The target is a TetR family transcriptional regulator from Actinomycetes.

Target sequence: MRADTRTRIQEVALRLFTEQGYEATSLREIAEELGVTKAALYYHFKTKDDIVASLVDLRVAEIEELVEWARARPKTSATRHELLERYAANLTRPSHLEVTRFLERNQTALREHPKLIKMREAMLALRAELSEPGATPVERISRSLALFALHAGKWMTAQDGLTDDEIAEASMEVARRLADM

Starting minibinder sequence: SLSDEEIDEKIQELFEEMMKAIEEALKKLEEVSKSGDEEEKEEVVDDVFFELTMKMEFIRFKAIELLKKKKQ

Every structure and binding outcome described here is computed, and none has been measured.

Q: In round 1, how does predicted affinity change with the binder substitutions I59->Y and F61->W?

A: It falls, so the starting design remains the running best. Both sit on the binder's second helix. I59 rests against target W155, which tyrosine only grazes. Tryptophan at 61 keeps target T100 but trades R101 for H96 and L97, while binder F58 loses target L103 and Q107. The larger rings may unsettle the helix, though their effects cannot be separated.

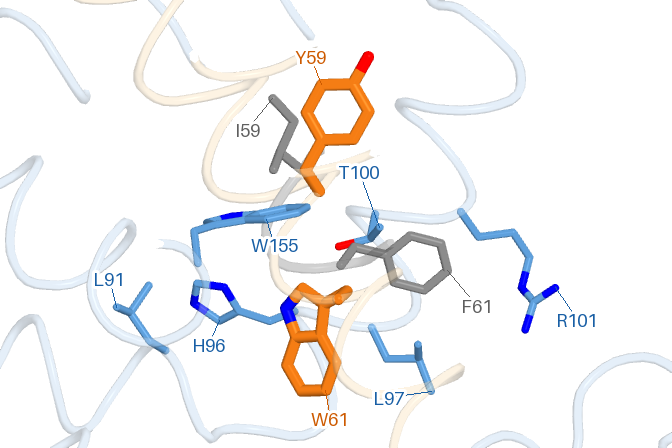
I59->Y and F61->W near target H96, L97, T100, R101 and W155, with old side chains gray, new ones orange and target residues blue. Each close-up shows one of several predicted models, with close polar atoms joined by dashes; the text follows the consensus of the predictions, so the two can differ.

Q: What do F49->Y and F58->H, both on helix 2, mean for binding?

A: Predicted binding is greatly reduced. F49 nestles among target M123, L124, R127, S144, L147 and F148, while F58 meets target L103, E104 and Q107. The variant cannot be placed reliably. Both replacements add polarity, which may suit these contacts poorly.

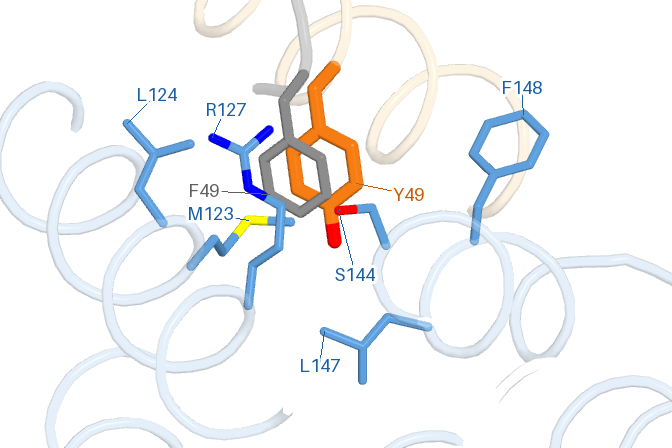
F49->Y among target M123, L124, R127, S144, L147 and F148.

Q: What happens to binding with E57->V and K71->R?

A: It likely goes down. Binder E57 hydrogen-bonds to target H96 and H151. Valine still touches target T100 and H151, but its side chain cannot make those bonds. Position 71, in the binder's tail, has no lasting target contact with either residue, so the lost bonds are the likelier cause.

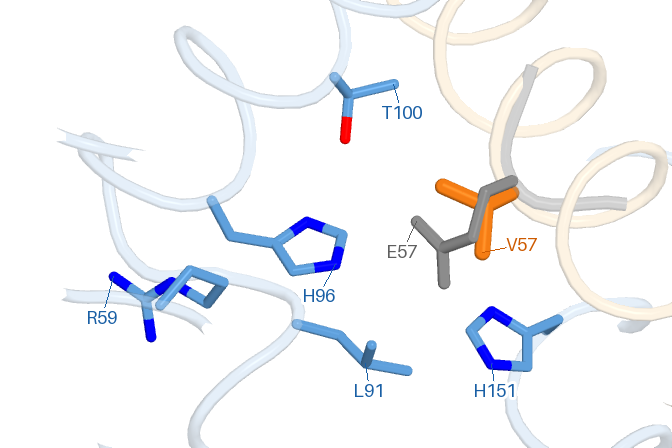
E57->V beside target H96, T100 and H151.

Q: Does M54->K help or hurt?

A: It hurts predicted binding badly. M54, midway along helix 2, lies against target M119, and with lysine no dependable complex emerges. A charge is probably costly beside that greasy side chain.

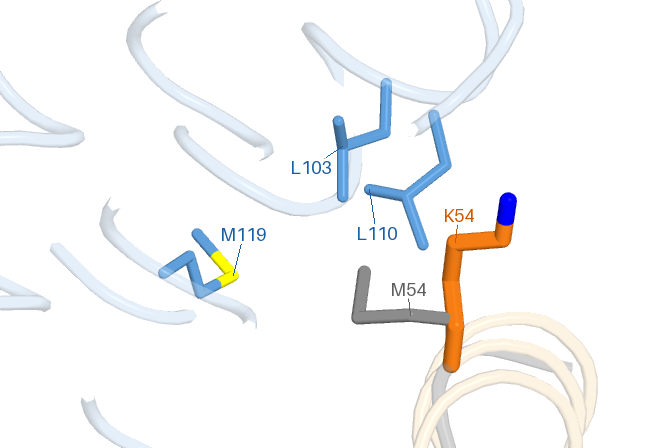
M54->K near target L103, L110 and M119.

Q: Is K62->I an upgrade over the running best?

A: No, it is predicted to be a large downgrade. K62, on helix 2, lies along target E104 and forms a salt bridge with it. Isoleucine cannot pair with that acid, which may explain why the variant finds no convincing fit.

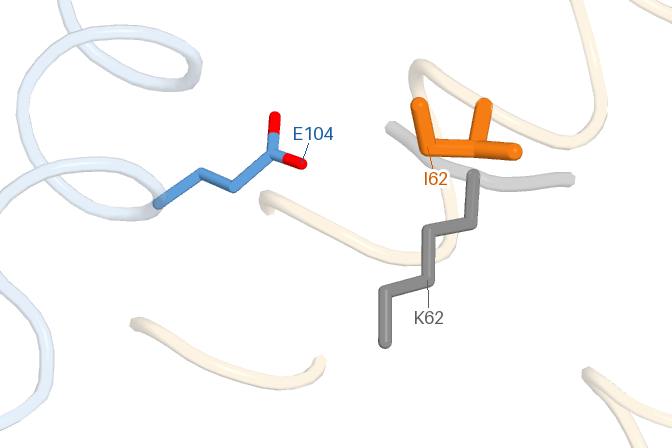
K62->I beside target E104.

Q: With M54->D, does binding to the target drop?

A: Yes, it is predicted to drop steeply. A short acid replaces the methionine touching target M119, and the binding arrangement becomes uncertain. With both charges faring poorly, this site appears to prefer a nonpolar side chain.

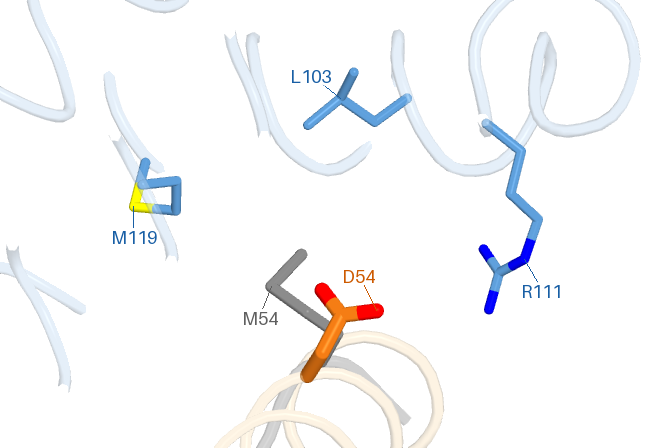
M54->D near target L103, R111 and M119.

Q: How does predicted affinity respond to I64->K?

A: It falls sharply. I64, late in helix 2, leans on target K154. Lysine would put like charges side by side, a plausible reason why the variant has no well-defined position on the target.

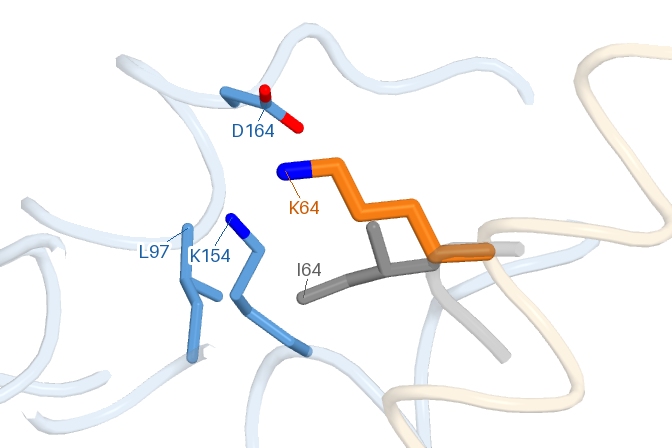
I64->K near target L97, K154 and D164.

Q: What is the consequence of combining I11->Y and M56->W?

A: Much weaker binding is predicted. I11, on helix 1, meets target loop residues A158 and Q159, and M56, on helix 2, meets target F148 and H151. The variant yields no trustworthy complex. Either bulky ring could be crowding the interface.

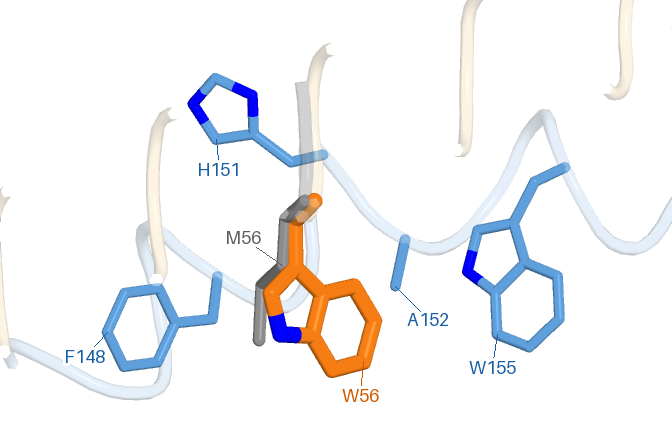
M56->W near target F148, H151, A152 and W155.

Q: What happens to binding when F49->Y is paired with F50->I?

A: It likely goes down a long way, with no reliable fit modelled. Tyrosine adds a hydroxyl to the largely hydrophobic pocket around binder F49. Isoleucine removes the ring that F50 lays across target L116, M119, R120 and M123. Tyrosine at 49 now features in two large losses, but never alone.

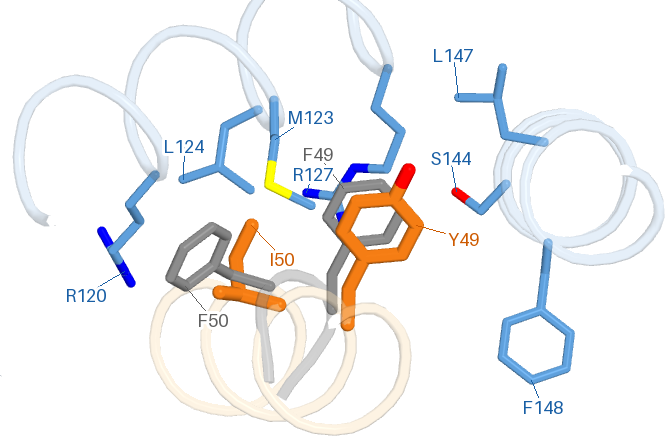
F49->Y and F50->I near target R120, M123, L124, R127 and F148.

Q: Do M18->F and L52->R help or hurt?

A: They hurt predicted binding severely. M18, on helix 1, touches target W155, and L52, on helix 2, just brushes target F148. The model cannot settle on a complex. A rigid ring at 18 or a charge near F148 could be responsible.

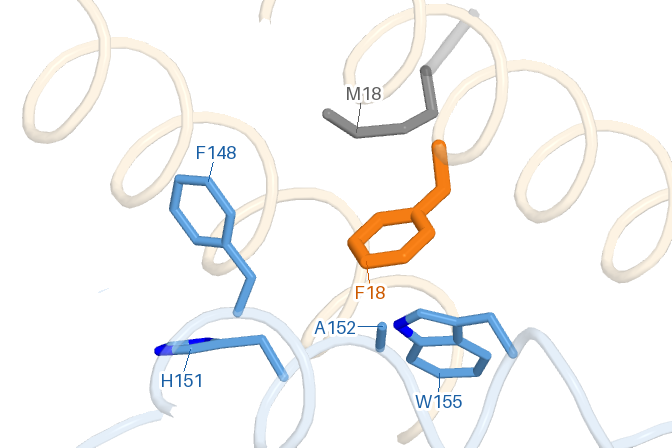
M18->F near target F148, H151, A152 and W155.

Q: Is I64->V an upgrade over the running best?

A: No, it is a predicted downgrade. Valine touches target K154 just as isoleucine does, so the contacts do not explain the loss. Being one carbon smaller, it may simply bury less surface.

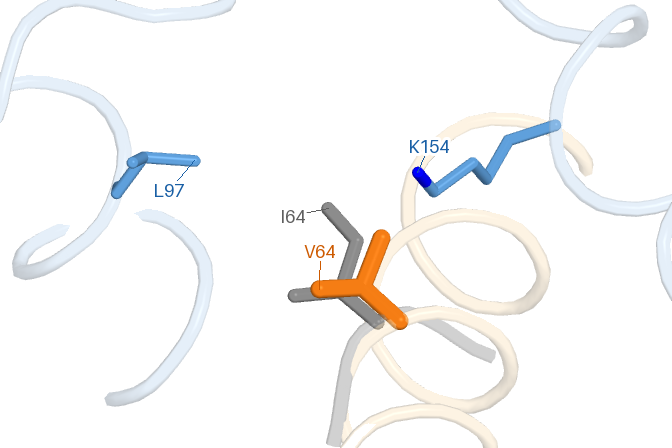
I64->V beside target L97 and K154.

Q: Does binding drop with F49->L and A63->R?

A: Yes, the predicted drop is large, and the binder's placement becomes unreliable. Leucine offers less surface than F49 to the pocket by target L147 and F148. Arginine puts a long, charged chain where little A63, on helix 2, meets target W155. Either could do the damage.

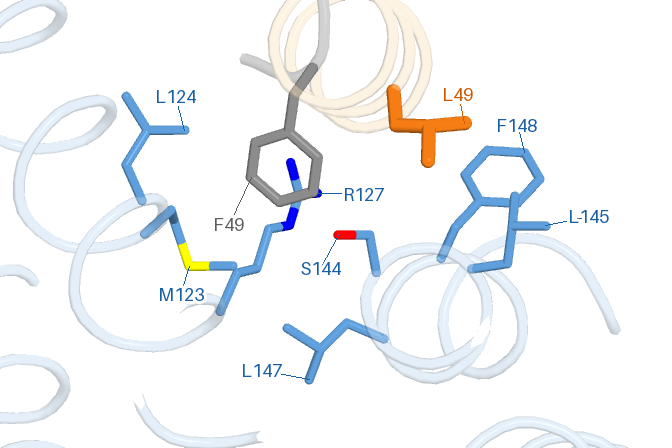
F49->L among target M123, L124, R127, S144, L147 and F148.

Q: What change in predicted affinity follows F50->W?

A: It rises greatly, and this variant becomes the running best. Tryptophan touches the same target residues as phenylalanine, L116, M119, R120 and M123, and its broader ring probably covers them more fully. Binder E57 gains a hydrogen bond to target T100, and binder L52 settles against target F148, although binder M54 loosens from target M119.

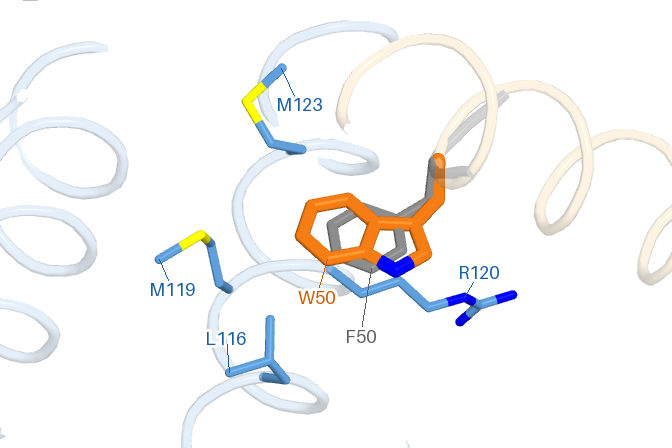
F50->W against target L116, M119, R120 and M123.

Q: With W50 in place, what does M54->K mean for binding?

A: Reduced binding is predicted. Binder M54 now only skims target L103 and M119, and lysine makes no lasting contact. The loss is milder than in round 4, perhaps because W50 holds this region, but charge still seems unwelcome.

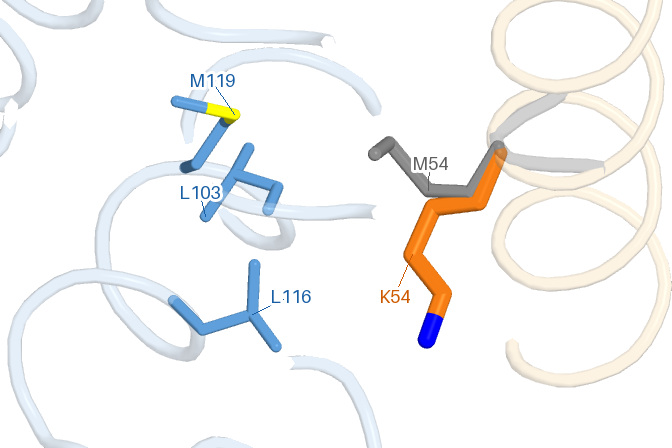
M54->K near target L103, L116 and M119.

Q: What happens to binding with F49->W and T53->L?

A: It likely goes up, and both substitutions join W50 in the running best. Tryptophan keeps the contacts with target M123, L124, R127, L147 and F148, and hydrogen-bonds to the backbone of target S144. One helical turn along, T53 touches target H151, whereas leucine also reaches M123 and F148. Binder M56 loses its contact with H151. Fuller hydrophobic packing and the new bond may both contribute, but neither substitution is tested alone.

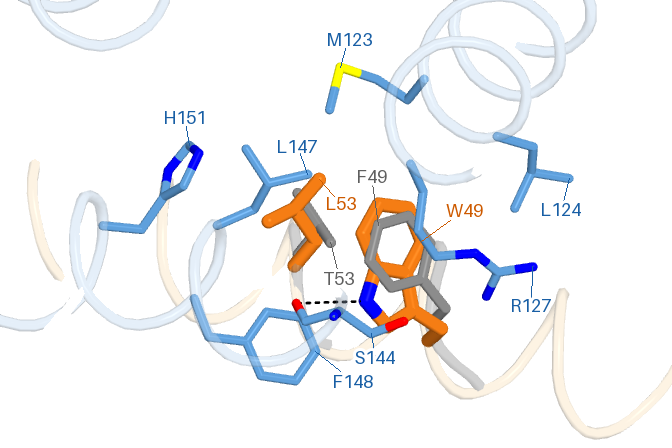
F49->W and T53->L near target M123, S144, L147, F148 and H151.

Q: Do K20->E and E57->S help or hurt?

A: They hurt predicted binding. Position 20, on helix 1, makes no steady target contact either way. Serine at 57 hardly reaches target H96, T100 and H151, all hydrogen-bond partners of the glutamate. Binder F15 also loses target M156, and binder R60 loses target K154. As in round 3, the missing bonds at 57 are the likely cause.

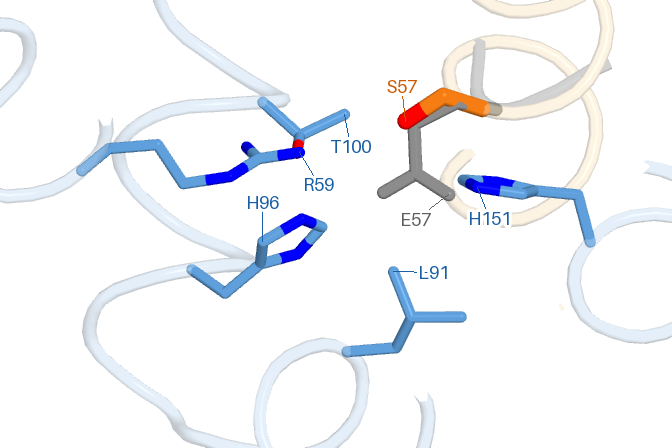
E57->S near target H96, T100 and H151.

Q: Is K68->E an upgrade over the running best?

A: No, it is predicted to be a sideways move, and it is not kept. Neither side chain at this position, near the end of helix 2, holds a target contact. Binder R60 slips away from target K154 with little apparent effect.

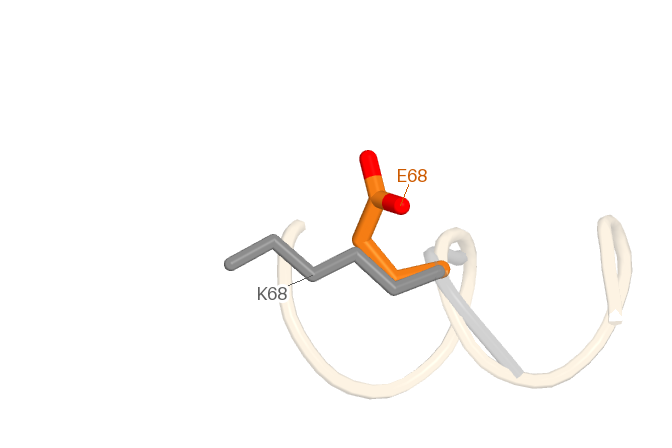
K68->E, with no target residue close enough to be drawn.

Q: Which design is best overall?

A: The round 15 design, carrying F49->W, F50->W and T53->L. It is predicted to bind far better than the start, with a confidently modelled interface.

Final sequence: SLSDEEIDEKIQELFEEMMKAIEEALKKLEEVSKSGDEEEKEEVVDDVWWELLMKMEFIRFKAIELLKKKKQ

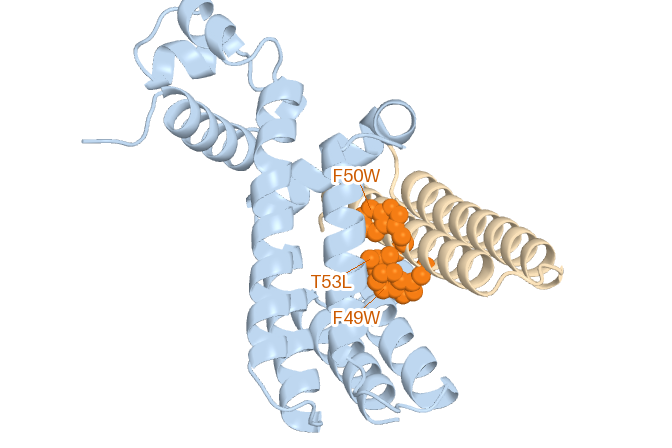
The whole final complex, with the target pale blue, the binder pale orange and the side chains that differ from the start as orange spheres.

Q: What does this target want from a binder?

A: The predictions favor a hydrophobic anchor on helix 2. The clearest gain comes from tryptophan at 50, across target L116, M119, R120 and M123. Tryptophan at 49 and leucine at 53 add more as a pair, around target M123 and F148.

Polar partners accompany that anchor. The predictions favor keeping binder E57 for target H96, T100 and H151, and binder K62 for target E104. Salt bridges from binder D46 and D47 to target R127 and R120 persist, though no round tests them. Methionine is preferred at 54 and isoleucine at 64, while binder F15, M18, I59 and A63 gather around target W155.

The predictions argue against charge at 54, lysine or valine at 64, and isoleucine at 62. On weaker evidence from paired substitutions, they also discourage short side chains at 57, tyrosine or leucine at 49, isoleucine at 50, and extra bulk near target W155.